The target is a bacterial ribbon-helix-helix protein, annotated as CopG domain-containing.

Target sequence: MPSRHLSVRIADATFRRLQQRSEALGQPRSRLAERFLDEGLRMEEHPGIVFRPGPAGRRPAIVNGPDVWEVIGVFRELDASGEEAIGETAELTGLDGRQVRAAVRYYADFRREIDEWIERARAEADRAEQDFKRRQTVLA

Starting nanobody, numbered sequentially along the chain: QVQLQESGGGLVQPGGSLRLSCAASGSDFSRAHFGWYRQPPGKQREWVATILKSGGTFYADSVKGRFAISRDNAKNTVYLQMNDLKPEDTAVYYCNAVEGLINSWGQGTQVTVSS

In silico complex, binder last:
């Protein structure tokens, strides 16, 4: 992944906050700063989207809601389009229409990233199902 | 118009398991998506899980790894397998069916998790 050098002066209080976060998360300050810049720019462009940690990695999510890939996974499988698809997705994910639209707008800008999340989740679900079936055969 | 009837609720100890059923009638089951919601005492109804007509499943963070939604098209029934139950899972559980713009709800079944 190509990278560029960035040099910036920041307030001492901001630097201390970055250092405290770096120690709490066990991550180098430079990596954490890059993450905050990238995520900050994305959140500025996509109101209602946040980033959170998880077992499969950090990912975009609806604030107080499901992950973006989960919402898009539902949205893409519907026969409906336009406002009907928004409404159906909202009912199926416990969201309102504005939240679903936020996920769809994020998807429009980061389609490859979200498609990869969906494919990864499908592969993990397939492995879990096969493991469950294998155990059911032994326990029968 | 889809008619829905939940069953399988009851009293269970923490760490226990229950399987909820949602029997559907009056419409083509295979063309609908289904979900489970719950309403804890004194709180708003919250989403629990969804199963699409394709079979794809989705879960709220609070139940991932503990609950499993499934559907049996031959029996026109949706299930929610609930494992490792916690007091916080105490609620009335509702299923719903979504087909186009139609959203149908069942009457609910009570799940109580207490020692």

All structures and outcomes described here are computed predictions, and none has been checked by experiment.

The first candidate changes Thr50 to Phe in the nanobody's CDR2. The threonine rests against target Leu92 and hydrogen-bonds to its backbone. The candidate ranks worse than the starting design, which remains the current lead. The model cannot place the complex reliably, but a phenyl ring lacks the hydroxyl and is probably too bulky here.

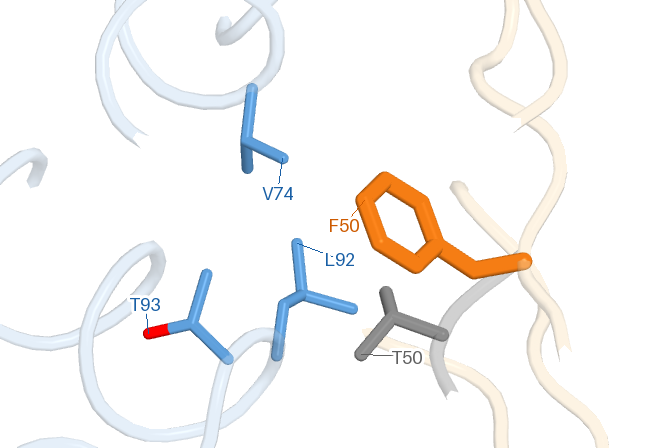
Thr50 to Phe near target Val74, Leu92 and Thr93, with the old side chain gray, the new one orange and target residues blue. Here and below, any dashes link polar atoms that lie close in one sampled model; a bond that most other predictions lack is treated as absent in the text.

Also in CDR2, Phe58 to Asn replaces a ring that lies across a target helix at Glu70, Gly73 and Val74. This comes out behind in the prediction, with no trustworthy docking arrangement. Glycine leaves an open patch on a helix, which a flat ring likely covers better than a small amide can.

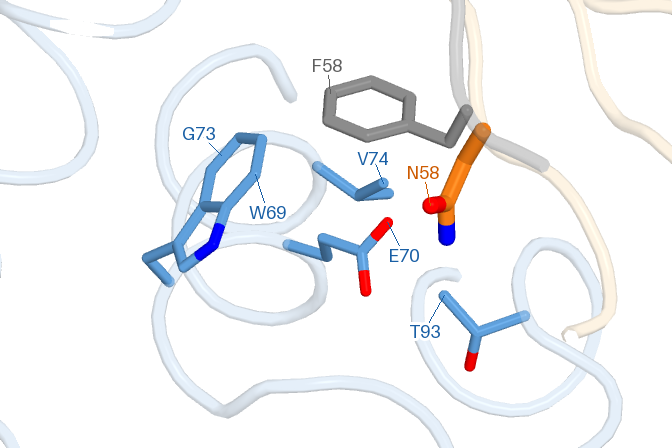
Phe58 to Asn beside target Trp69, Glu70, Gly73, Val74 and Thr93.

Phe58 to Tyr adds a hydroxyl to the same ring over target Glu70, Gly73 and Val74. Predicted affinity increases, and this becomes the current lead. The tyrosine keeps that packing, reaches target Trp69, and hydrogen-bonds to Glu77 and the backbone of Gly73. It seems to gain polar partners without giving up any aromatic surface.

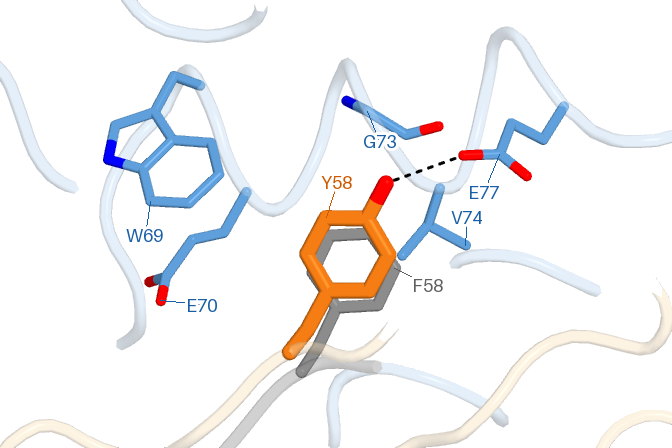
Phe58 to Tyr with target Trp69, Glu70, Gly73, Val74 and Glu77.

The next candidate combines Tyr58 to Asp with Gly100 to Ala. The tyrosine makes the helix contacts just described, while Gly100, in CDR3, hydrogen-bonds through its backbone to target Glu88. The pair ranks far worse and yields no dependable model of the complex. Trading a ring for an acid near target Glu70 and Glu77 looks costly, though this candidate cannot separate the two substitutions.

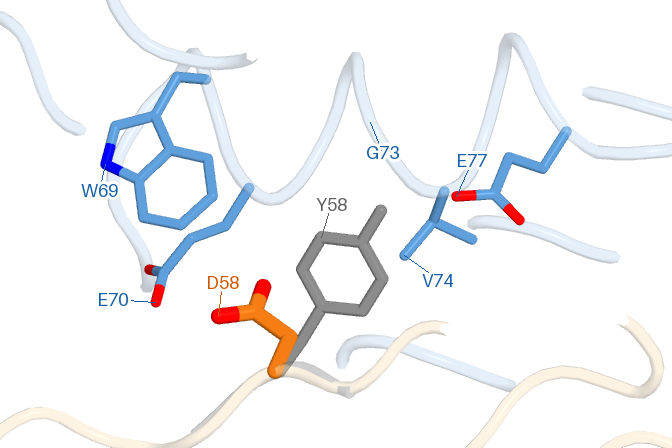
Tyr58 to Asp, laid onto the earlier design's pose, with target Trp69, Glu70, Gly73, Val74 and Glu77.

Tyr58 to Ser retains a hydroxyl but removes the ring that covers the target helix from Trp69 to Val74. The modelled interaction gets much weaker, and the nanobody's placement becomes uncertain. Serine is presumably too short either to cover the helix or to put its hydroxyl where tyrosine does.

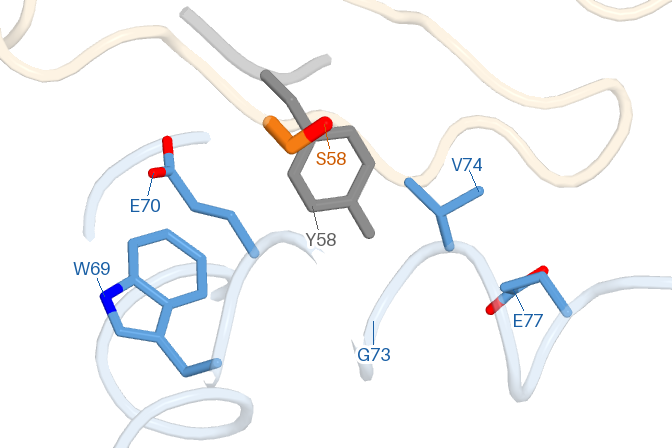
Tyr58 to Ser near target Trp69, Glu70, Gly73, Val74 and Glu77.

In CDR3, Gly100 to Glu puts an acidic side chain on the residue whose backbone bonds to target Glu88. This candidate is predicted to bind worse. The glutamate only grazes Glu88, and the backbone hydrogen bond passes to the nanobody's Leu101. Farther away, binder Tyr58 loses target Trp69, and binder Asp61 loses a salt bridge to target Arg59 while moving away from Asp67. Negative charge near target Glu84 and Glu88 is a plausible cause.

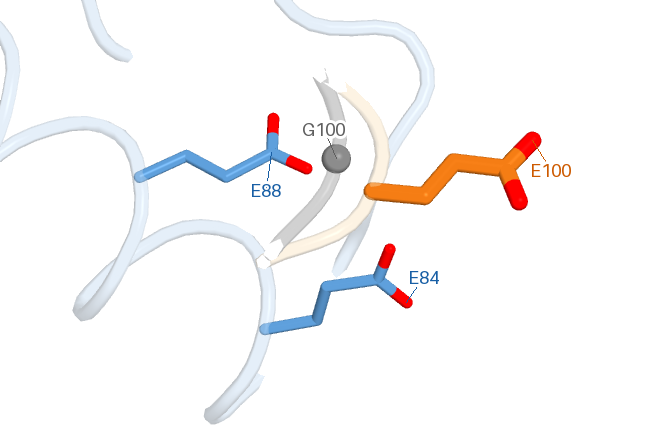
Gly100 to Glu next to target Glu84 and Glu88.

Asn103 to Glu alters a CDR3 residue that packs against target Glu91 and hydrogen-bonds to it. Predicted affinity decreases. The packing survives, but the hydrogen bond gives way to two carboxylates close together, which probably repel. The nanobody's Tyr37 also loses its hold on target Gly94, and its Tyr58 leaves Trp69.

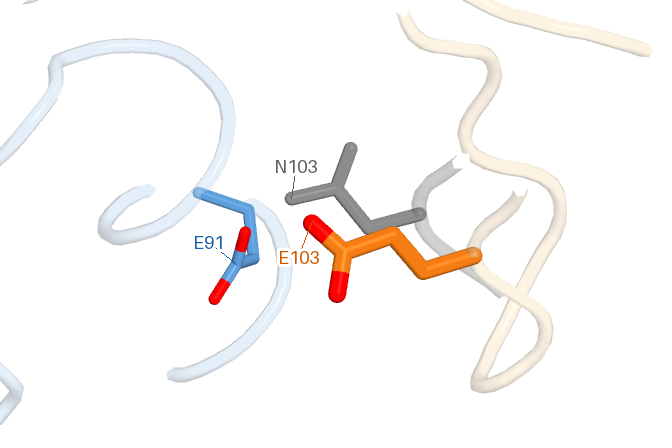
Asn103 to Glu facing target Glu91.

Leu101 to Gly strips away a CDR3 side chain that leans on target Glu84. The candidate comes out far ahead in the prediction and takes over as the current lead. Gly101 hydrogen-bonds through its backbone to target Glu88, although binder Trp47 and Tyr58 lose their packing on target Pro66 and Trp69, respectively. Leucine may have been a poor partner for this charged surface, and glycine's flexibility probably lets the loop bring its main chain up to the acid.

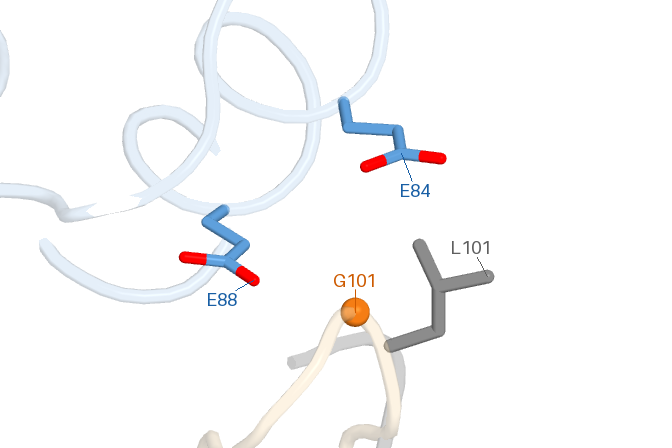
Leu101 to Gly alongside target Glu84 and Glu88.

Val98 to Tyr enlarges a CDR3 residue that sits against target Glu88 and Leu92. It ranks far worse than the current lead. The tyrosine touches both and adds Glu91, but in the nanobody's framework Tyr37 lets go of target Gly94 and Trp47 stops packing on Leu92. The ring appears to win its extra contact by disturbing the fit nearby.

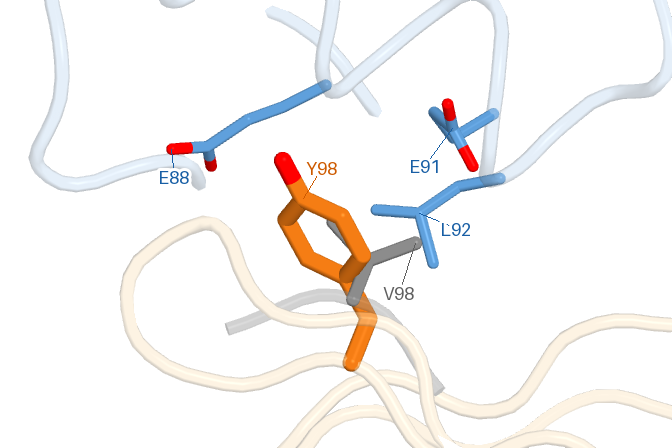
Val98 to Tyr among target Glu88, Glu91 and Leu92.

Thr50 to Ile keeps the branched shape of the residue that packs on target Leu92 and bonds to its backbone, but makes it nonpolar and somewhat larger. Predicted affinity falls sharply. Isoleucine packs on target Leu92 and Thr93 without the hydrogen bond. Binder Trp47 loses its own bond to the Leu92 backbone, Tyr37 shifts from target Gly94 to that backbone, and Tyr58 regains target Trp69. The small hydroxyl-bearing side chain seems to keep a wider polar network in register.

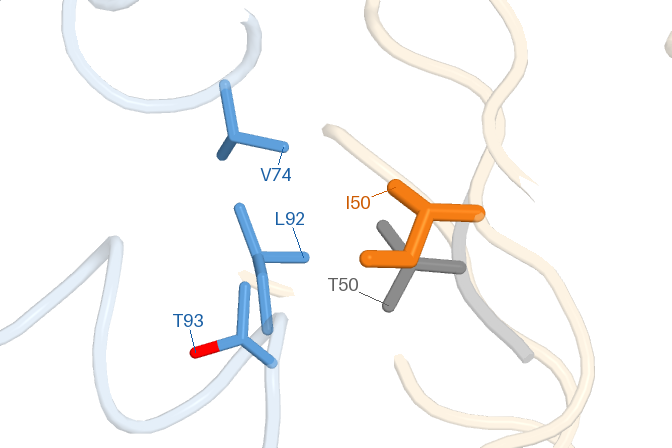
Thr50 to Ile with target Val74, Leu92 and Thr93.

Thr50 to Asp offers a small, charged group in place of the threonine bonded to target Leu92. The prediction puts it far behind, with no convincing arrangement of the two chains. Threonine probably donates its hydrogen bond to a backbone carbonyl, which an ionized aspartate cannot do, and burying a charge beside leucine would add a further cost.

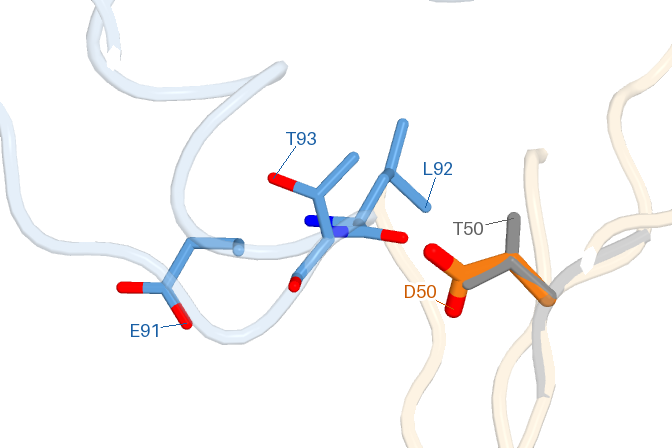
Thr50 to Asp, laid onto the earlier design's pose, near target Glu91, Leu92 and Thr93.

Gly100 to Asn tries a neutral amide at a CDR3 position that, in the current lead, only brushes target Glu88. The ranking is essentially unchanged, and the glycine stays. Asparagine makes just glancing contact with target Glu84 and Glu88. There is apparently room for a side chain, which points toward charge as the earlier glutamate's problem, although that candidate still carried Leu101.

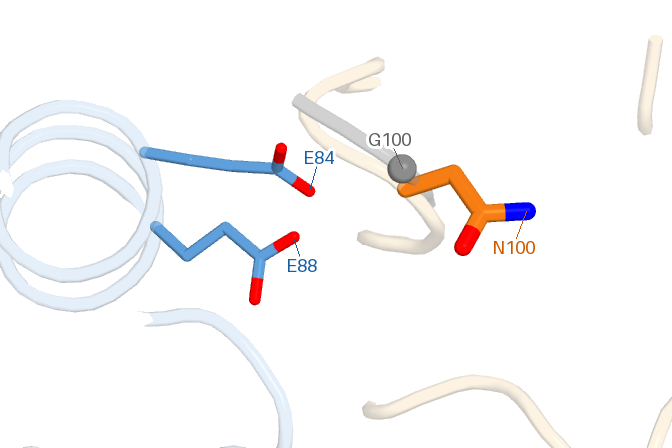
Gly100 to Asn beside target Glu84 and Glu88.

Back in CDR2, Ser54 to Asn changes a residue that hydrogen-bonds to target Glu77. Predicted affinity holds about level, so the current lead keeps its serine. Asparagine bonds to the same glutamate, suggesting that either donor can do the job.

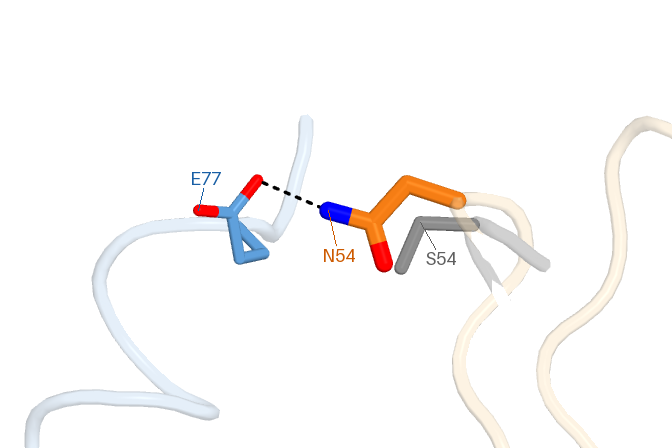
Ser54 to Asn next to target Glu77.

Val98 to Ala trims the CDR3 side chain that packs on target Glu88 and Leu92. The nanobody is predicted to bind much worse, and its position on the target is no longer well defined. Alanine likely leaves a gap over Leu92. Taken with the tyrosine result, this suggests a space closely matched to valine.

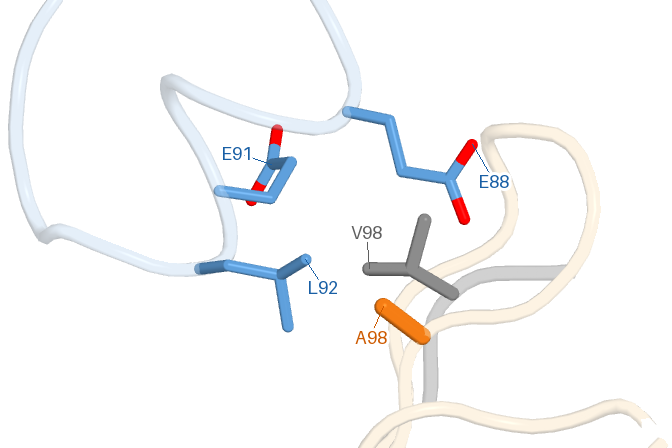
Val98 to Ala near target Glu88, Glu91 and Leu92.

Tyr58 to Asp now appears alone, at a ring that in the current lead packs on target Glu70, Gly73 and Val74. It ranks far worse, and no reliable complex emerges. The aspartate is therefore enough for a large predicted loss without Gly100 to Ala. Since neutral asparagine and serine also fall behind here, the missing ring is the likely common cause, with repulsion perhaps adding to it.

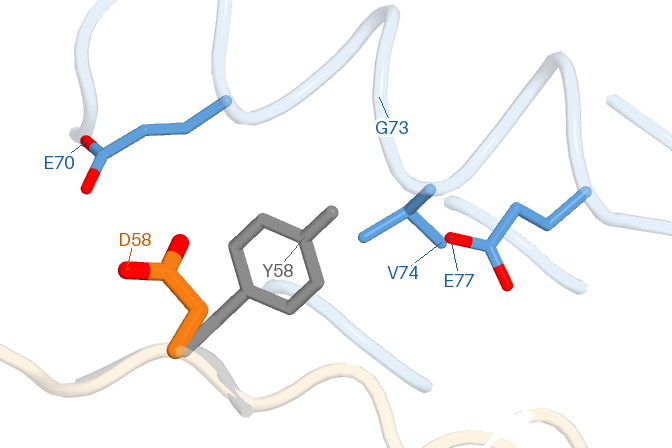
Tyr58 to Asp, laid onto the earlier design's pose, with target Glu70, Gly73, Val74 and Glu77.

Another candidate pairs Gly56 to Ser in CDR2 with Asn103 to Thr in CDR3. Gly56 has no consistent contact with the target, whereas Asn103 packs on and hydrogen-bonds to target Glu91. The modelled interaction gets stronger, and both substitutions enter the current lead. Ser56 makes a new hydrogen bond to target Glu77, while Thr103 scarcely meets Glu91. The new bond is an appealing explanation, but neither substitution is tested alone, so the credit cannot be assigned.

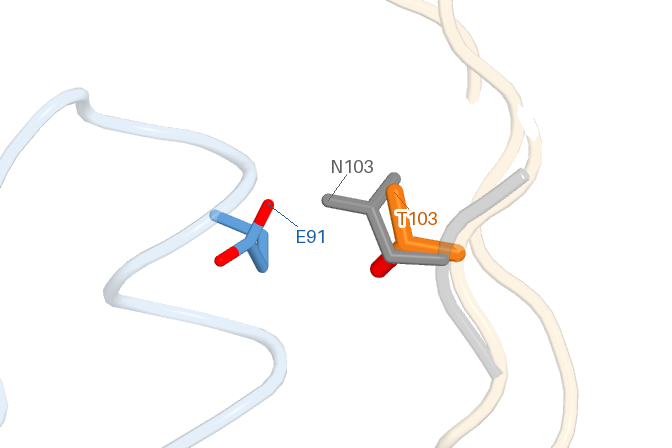
Asn103 to Thr beside target Glu91.

Ser54 to Arg puts a long, positive side chain at the CDR2 position that hydrogen-bonds to target Glu77. The prediction shows little difference, and serine is retained. Arginine bonds to the backbone of Glu77 and forms a salt bridge with target Asp79. That bridge may add little because the nanobody's Lys53 already pairs with Asp79 in the current lead.

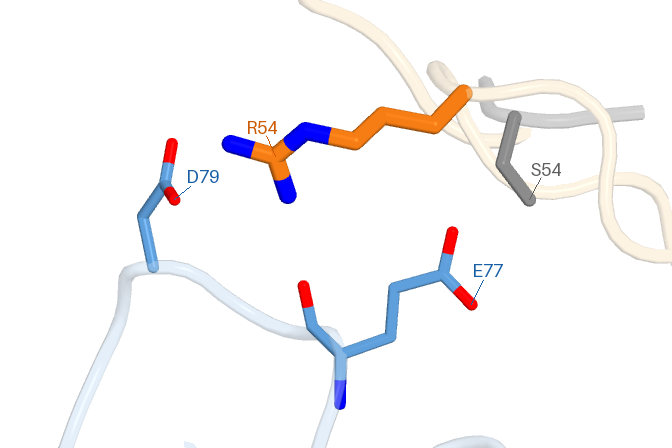
Ser54 to Arg with target Glu77 and Asp79.

The best design overall carries Gly56 to Ser, Phe58 to Tyr, Leu101 to Gly and Asn103 to Thr. It ranks far better than the starting nanobody, and its interface is predicted with confidence.

Final sequence: QVQLQESGGGLVQPGGSLRLSCAASGSDFSRAHFGWYRQPPGKQREWVATILKSGSTYYADSVKGRFAISRDNAKNTVYLQMNDLKPEDTAVYYCNAVEGGITSWGQGTQVTVSS

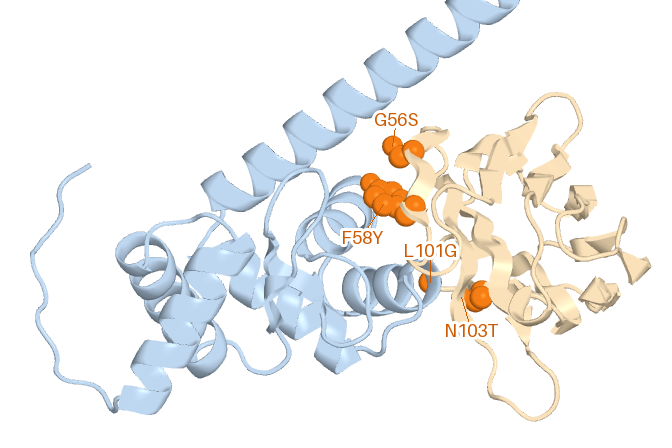
The whole final complex, with the target pale blue, the nanobody pale orange and the side chains that differ from the start as orange spheres.

The predictions favor a binder that fits closely around target Leu92 and hydrogen-bonds to the backbone from Glu91 to Gly94. On the nanobody, that calls for threonine at 50, small and able to donate a hydrogen bond, and a mid-sized hydrophobic valine at 98. Binder His33, Tyr37 and Trp47 complete this patch, though none of them is varied. Over the target helix at Glu70, Gly73 and Val74, binder position 58 needs an aromatic ring, with tyrosine preferred to phenylalanine.

Around these anchors the target is largely acidic. The predictions favor glycine at binder position 101, where the CDR3 backbone can bond to target Glu84 and Glu88, and accept glycine or asparagine at 100. Target Glu77 suits hydrogen-bond donors: serine, asparagine and arginine do about equally well at binder position 54, and Ser56 is favored as a pair with Thr103. The final model also keeps untested salt bridges from binder Lys53, Asp61 and Lys64 to target Asp79, Arg52 and Glu70, respectively.

The changes to avoid, going by these predictions, are new acids at binder positions 50, 58, 100 and 103, loss of the ring at 58, larger nonpolar residues at 50, and a much larger or smaller side chain at 98.